Shaping a minibinder against a DUF1871 protein

The surface this binder covers is a stretch of short helix and loop rich in leucine and glycine, next to a patch of acidic side chains. It belongs to a DUF1871 domain-containing protein from an unclassified Geomicrobium.

Target sequence: MTQTIEIAVKKIIDEWDPQLLLLGGAPLDEYDVEIKQIIVQLEKTSDANHLANRIKQIFDESFSDDHDWNACVRVAHIIWQERSSNH

Starting binder: QLSEEEKKYALAADLIEEAVRNGMSANEIVKYVLSKSPALKEFAAHLYYLYRRLRRKGASDSELVEAALRFAKRLREEGDPDFWEWADSLQ

Predicted structure:
């Protein structure tokens, strides 16, 4: 996985901001732990919906919450598109 | 007597306290506040930030709920000035 995909994933996840942390003024690296986990999962997933499931699992565990599936799907498709563009 | 901003602080505090009385978890409290008024989104964001920091220090859900009540008390008494410094001072 390249540095370009890492930048793209960070941009997408930070814009999503599902826990309102960046809106609330948290440091800009607030989601970087979860972002790194998503990047690892990109190498292990077969399609965008598989990635959406992994994103939901990562965020639900990190925040002890129930993140919106449709939002996870939207984010996963954007990330998957960036992966394809950066092949 | 109360400014519009002070009314928002009081509303957020009331909702947090109501959610706690109803036995809601820390995350349910935030969702409850958001469900009642999108105007309170900043306070929901502040609660999530508070939880994230305390969770990293090993806080249980009941400790997060207690922190939410301290936040509600602060909103009533002082508003939300210097939130970041205040949140970092909690142990």
């Amino acid at each position: 996985m390249t540095q370009t995909i890492e930048i793209a994933v960070k941009k997408i996840i930070d814009e999503w901001d599902p826990q309102l942390l960046l809106l609330g003024g948290a440091p800009l690296d607030e989601y970087d732990v979860e972002i790194k986990q998503i990047i690892v999962q990109l190498e292990k997933t077969s399609d965008a919906n598989h990635l959406a499931n992994r994103i939901k699992q990562i965020f639900d565990e990190s925040f002890s919450d129930d993140h919106d599936w449709n939002a996870c799907v939207r984010v996963a498709h954007i990330i998957w598109q960036e992966r394809s563009s950066n092949h | 007597q109360l400014s519009e901003e002070e009314k928002k602080y009081a509303l957020a505090a009331d909702l947090i306290e109501e959610a706690v009385r109803n036995g809601m978890s820390a995350n349910e409290i935030v969702k409850y506040v958001l469900s009642k008024s999108p105007a309170l989104k900043e306070f929901a964001a502040h609660l999530y930030y508070l939880y994230r920091r305390l969770r990293r220090k090993g806080a249980s859900d009941s400790e997060l709920v207690e922190a939410a009540l301290r936040f509600a008390k602060r909103l009533r008494e002082e508003g939300d000035p210097d939130f970041w410094e205040w949140a970092d001072s909690l142990q």

The binder has 91 residues and meets the target mainly through its third helix, with help from the second and fifth. All structures and binding effects here are computed, and only experiments could confirm them. Each step makes one or more swaps in the running best and is compared with it.

What do K41A and A45G do? In the binder's third helix, Lys41 rests against the target's Leu20 and Leu23, and Ala45 against Leu20.

Prediction: The pair is strongly beneficial and becomes the running best. Ala41 still meets Leu23, while Gly45 only grazes the target. Binder Tyr49 and Arg55 gain contact with target Glu30 and Ser64, though a few other contacts go. Smaller residues may let the helix settle differently against the leucines, but the swaps' shares cannot be separated.

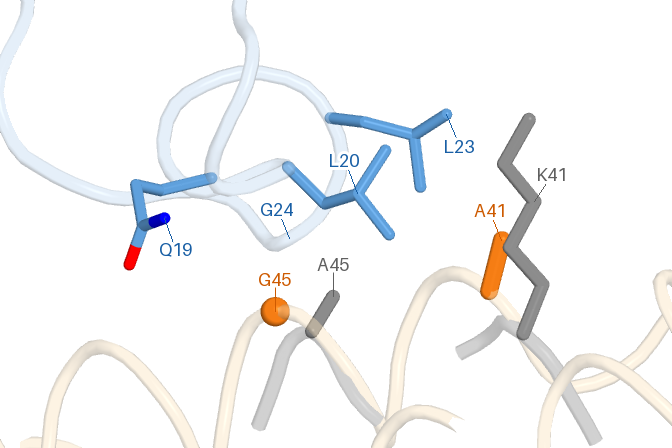
K41A and A45G near target Leu20 and Leu23, with old side chains gray, new ones orange and target residues blue. Here and below, any dashes link polar atoms that lie close in one sampled model; the text follows the consensus of the predictions, so the two can differ.

How does Y48N fare? Binder Tyr48, one turn along the helix, leans on the target's Gln19.

Prediction: This swap is beneficial and is carried forward. Asn48 keeps that contact and adds hydrogen bonds to Gln19, including its backbone. A short amide seems to suit this polar loop residue better than a large ring.

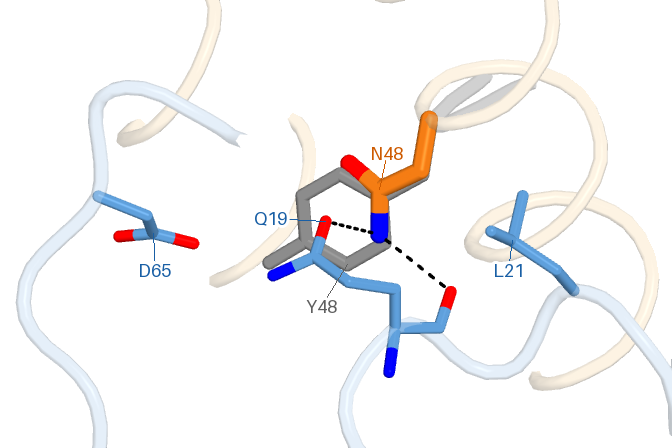
Y48N beside target Gln19, Leu21 and Asp65.

What about E42A, H46K, P81K and W84F together? Binder Glu42 skims the target's Leu23 and Gly24, His46 hydrogen bonds to the Gly24 backbone, and Pro81 sits in a loop without lasting contact. Trp84, in the fifth helix, covers target Gly24, Gly25 and Ala26.

Prediction: The set is beneficial and joins the running best. Phe84 still covers Gly25 and Ala26, Ala42 and Lys46 hardly reach the target, and Lys81 stays clear. Contacts are lost overall, including binder Ala41's with Leu23, so they do not explain the gain.

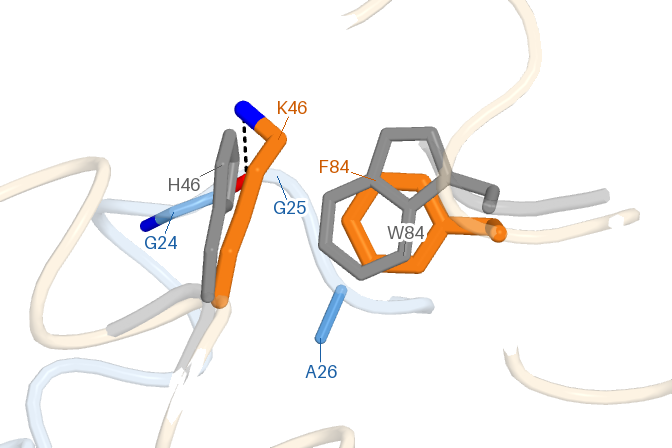
W84F and H46K by target Gly24, Gly25 and Ala26.

Where do L34F, K46N, R55E and F84L lead? Binder Leu34, in the second helix, touches the target's Leu20, and Lys46 brushes Gly24. Arg55 hydrogen bonds to the target's Phe63 backbone and lies against Ser64, while Phe84 covers Gly25 and Ala26.

Prediction: The combination is strongly deleterious. Phe34 and Leu84 keep their partners and Asn46 bonds to the Gly24 backbone, but Glu55 all but loses contact. Trading arginine for an acid near an acidic surface is a plausible cause, though it is not tested alone.

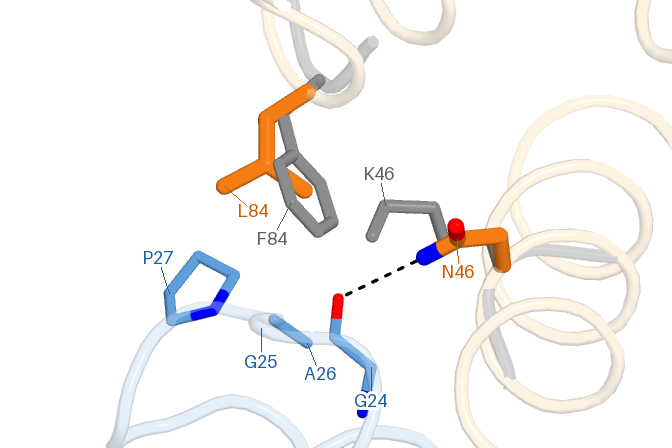
F84L and K46N along target Gly24 to Pro27.

What happens with A42L, G45L, N48E and R52F? Binder Ala42 and Gly45 lie just off the target's leucine stretch, and Asn48 bonds to Gln19. Arg52 forms salt bridges with target Glu30 and Glu34 and rests on Phe63.

Prediction: These swaps are strongly deleterious, and the binder can no longer be placed reliably. Phenylalanine cannot make Arg52's salt bridges, and leucine at 45 may crowd the interface, but both explanations are inferences.

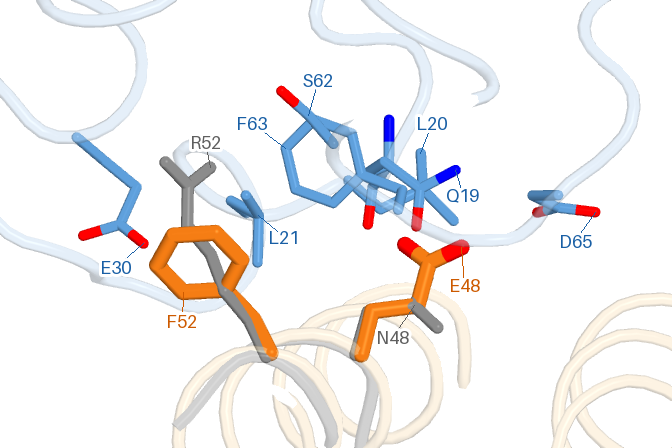
R52F and N48E, overlaid on the running best's pose, with target Gln19, Glu30, Phe63 and Asp65.

And N48E alone? It replaces the binder amide that hydrogen bonds to the target's Gln19.

Prediction: The swap is deleterious. Glu48 still touches Gln19 but loses the hydrogen bonds and sits near target Asp65. Glutamate cannot donate as asparagine does, and the like charges probably add to the cost.

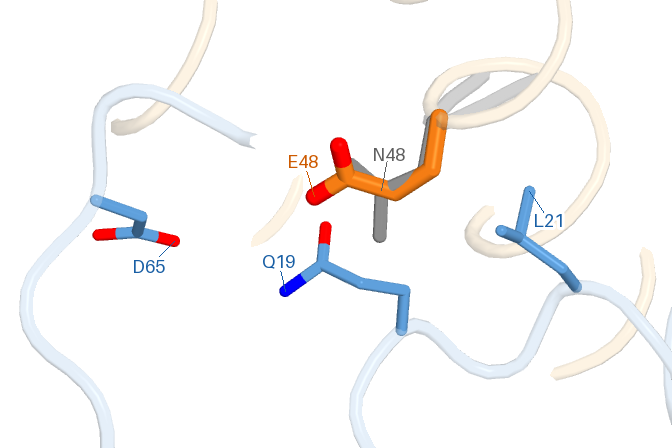
N48E with target Gln19, Leu21 and Asp65.

How do A41L, A42V, Y49D and F84H combine? Binder Ala41 and Ala42 sit at the fringe of the target's Leu23. Tyr49 lies on target Ala26 and Glu30, and Phe84 on Gly25 and Ala26.

Prediction: Together they are strongly deleterious. Leu41 reaches Leu23, Val42 stays marginal and His84 bonds to the Gly25 backbone. Asp49 touches target Leu21 in place of its old partners, and binder Arg53 loses a salt bridge to Glu30. An acid replacing a ring beside Glu30 may be responsible, although the other swaps could contribute.

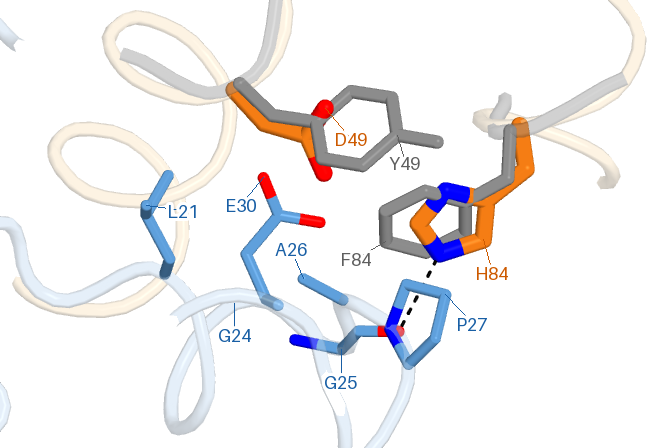
Y49D and F84H near target Leu21, Gly25, Ala26 and Glu30.

What follows from L34A, N48Y, R52Y and F84L? Binder Leu34 contacts the target's Leu20, Asn48 holds Gln19, Arg52 pairs with Glu30 and Glu34, and Phe84 covers Gly25 and Ala26.

Prediction: The effect is strongly deleterious, with no dependable binding arrangement. This undoes the favorable swap at 48 and removes the charge at 52 while shrinking hydrophobic side chains, so several losses may add up.

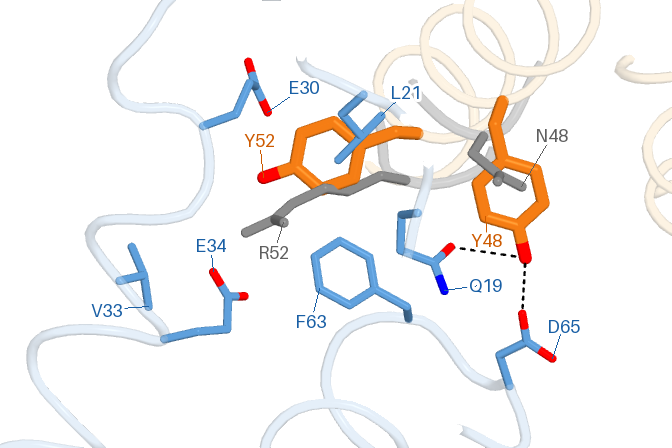
R52Y and N48Y with target Gln19, Glu30, Glu34 and Phe63.

What does A44L change? Binder Ala44, in the third helix, only grazes the target's Leu20.

Prediction: It is neutral, so the running best stands. Leu44 is just as peripheral. Small shifts seem to cancel: binder Ala42 gains contact with target Leu23, for example, while binder Leu34 loses Leu20.

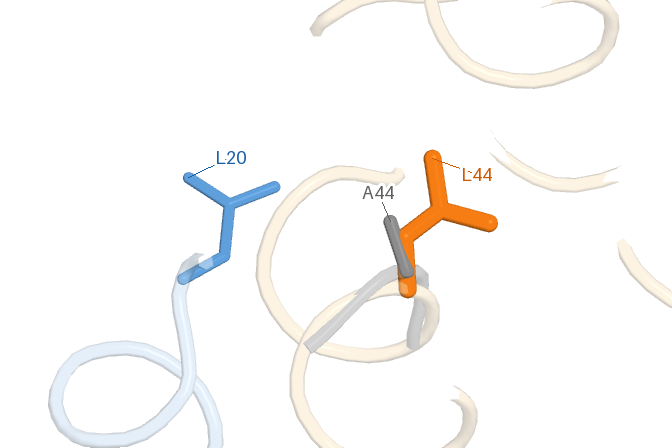
A44L next to target Leu20.

How about F84R? The binder's Phe84 ring lies over target Gly25 and Ala26.

Prediction: This is neutral and is not kept. Arg84 hydrogen bonds to the Gly25 backbone and lies against target Pro27. Glycine leaves its backbone accessible, so polar bonding may make up for the lost ring.

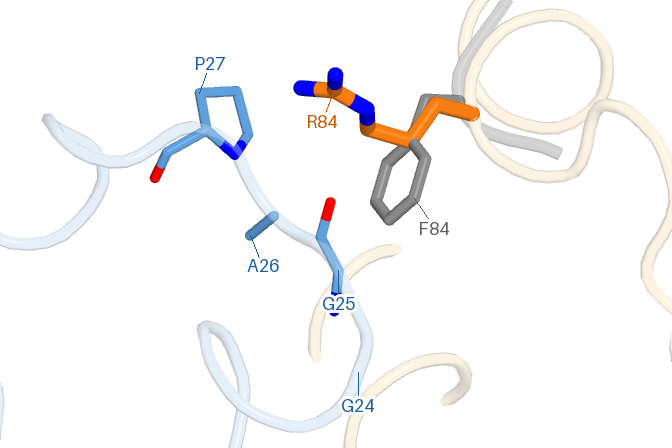
F84R over target Gly24 to Pro27.

What comes of the charge reversal K46E? Binder Lys46 makes only glancing contact with target Gly24.

Prediction: The reversal is neutral and is left behind. Glu46 is equally detached, which probably explains why its charge matters so little.

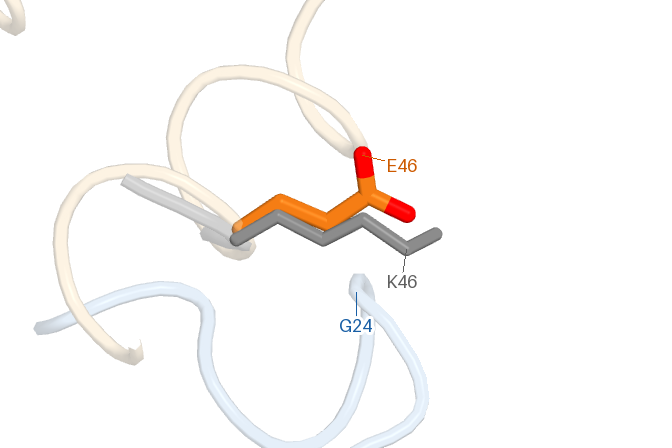
K46E near target Gly24.

What is the effect of K31H, N48L, Y49K and F84A? Binder Lys31 forms a salt bridge with the target's Asp65, and Asn48 bonds to Gln19. The rings of Tyr49 and Phe84 both touch target Ala26.

Prediction: The group is strongly deleterious and leaves the binder's position uncertain. Leucine cannot supply Asn48's hydrogen bonds, and both rings disappear, which may remove too much support at once.

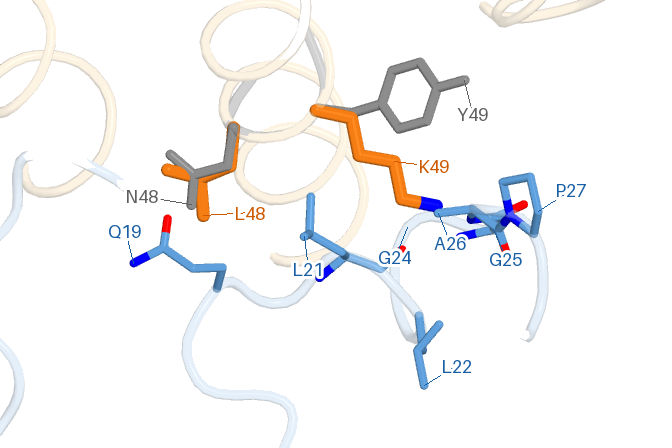
Y49K and N48L, overlaid on the running best's pose, with target Gln19, Leu21 and Ala26.

How do A41I and N48S perform? Binder Ala41 scarcely meets the target's Leu20 and Leu23, while Asn48 bonds to both the backbone and side chain of Gln19.

Prediction: The pair is deleterious. Ile41 packs against both leucines, and Ser48 keeps the backbone bond but loses the other. Serine may be too short to stand in for asparagine, though Ile41 could share the blame.

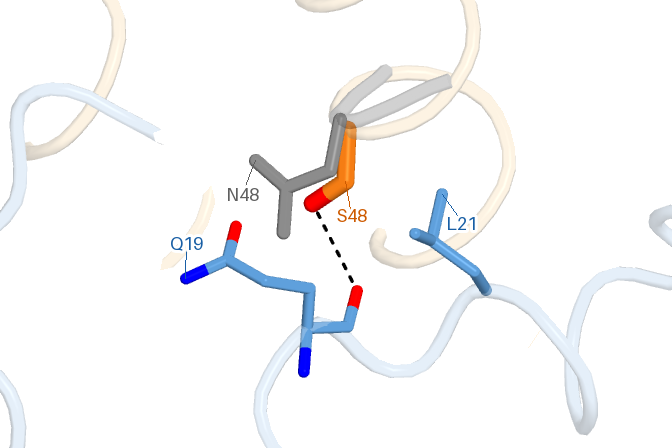
N48S beside target Gln19 and Leu21.

What about N27Q with Y49R? Binder Asn27, in the second helix, hydrogen bonds to the target's Ser64 backbone, and Tyr49 rests on Ala26 and Glu30.

Prediction: These swaps are deleterious. Gln27 gives up the bond and leans on target Asp65. Arg49 forms a salt bridge with Glu30, but binder Arg53 loses its own. The new arginine may simply displace an existing partner while sacrificing the ring's packing.

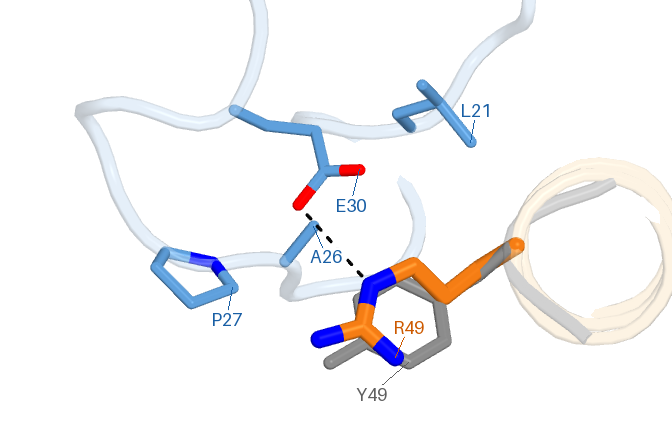
Y49R among target Leu21, Ala26, Pro27 and Glu30.

What does K31A do? Binder Lys31 makes a salt bridge with target Asp65.

Prediction: The swap is neutral and is not adopted. Ala31 has no lasting target contact, so the bridge apparently adds little, perhaps because water competes for both charges.

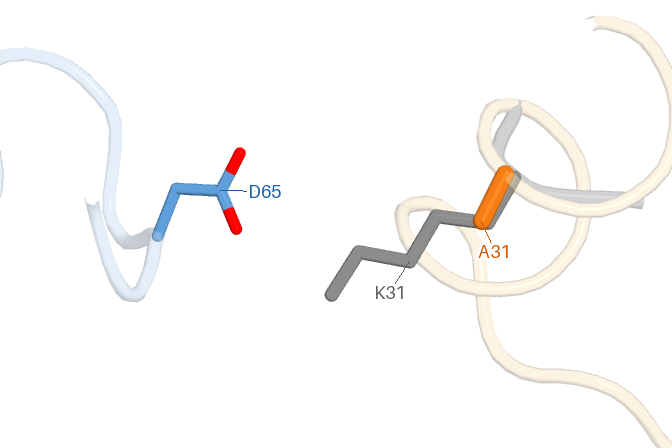
K31A opposite target Asp65.

And A41F? Binder Ala41 lies just short of the target's Leu20 and Leu23.

Prediction: The result is neutral, and alanine stays. Phe41 contacts both leucines without a payoff, suggesting that the position has room for bulk but does not need it.

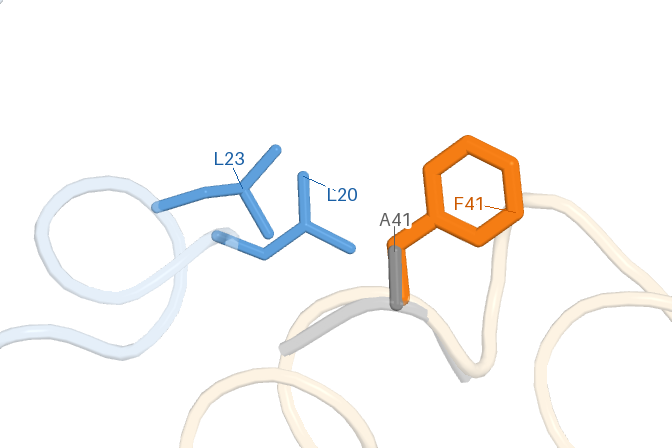
A41F against target Leu20 and Leu23.

The overall best is the design from step 3, carrying K41A, E42A, A45G, H46K, Y48N, P81K and W84F. It is predicted to be far better than the start, with a confidently modelled interface.

Final binder: QLSEEEKKYALAADLIEEAVRNGMSANEIVKYVLSKSPALAAFAGKLNYLYRRLRRKGASDSELVEAALRFAKRLREEGDKDFFEWADSLQ

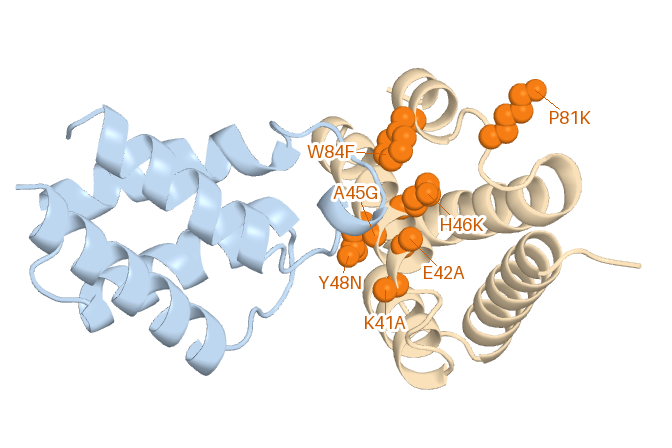
The final complex, with the target pale blue, the binder pale orange and side chains that differ from the start as orange spheres.

For this target, the predictions most clearly favor asparagine at binder position 48, hydrogen bonding to target Gln19. They also favor keeping binder Arg52 and Arg53 against the target's glutamates, Arg55 and Asn27 on the backbone around target Phe63 and Ser64, Tyr49 over target Ala26 and Glu30, and Leu34 on target Leu20. That evidence is less direct, since these residues change only in groups or, for Arg53, not at all.

Facing the target's leucines, alanine at binder 41 with glycine at 45 is favored as a pair, and extra bulk at 41 or 44 brings no predicted gain. Binder 84 accepts phenylalanine or arginine, while 31 and 46 tolerate change. The predictions argue against an acid at 48 and, more tentatively, against acids at 49 or 55 and aromatic replacements for Arg52.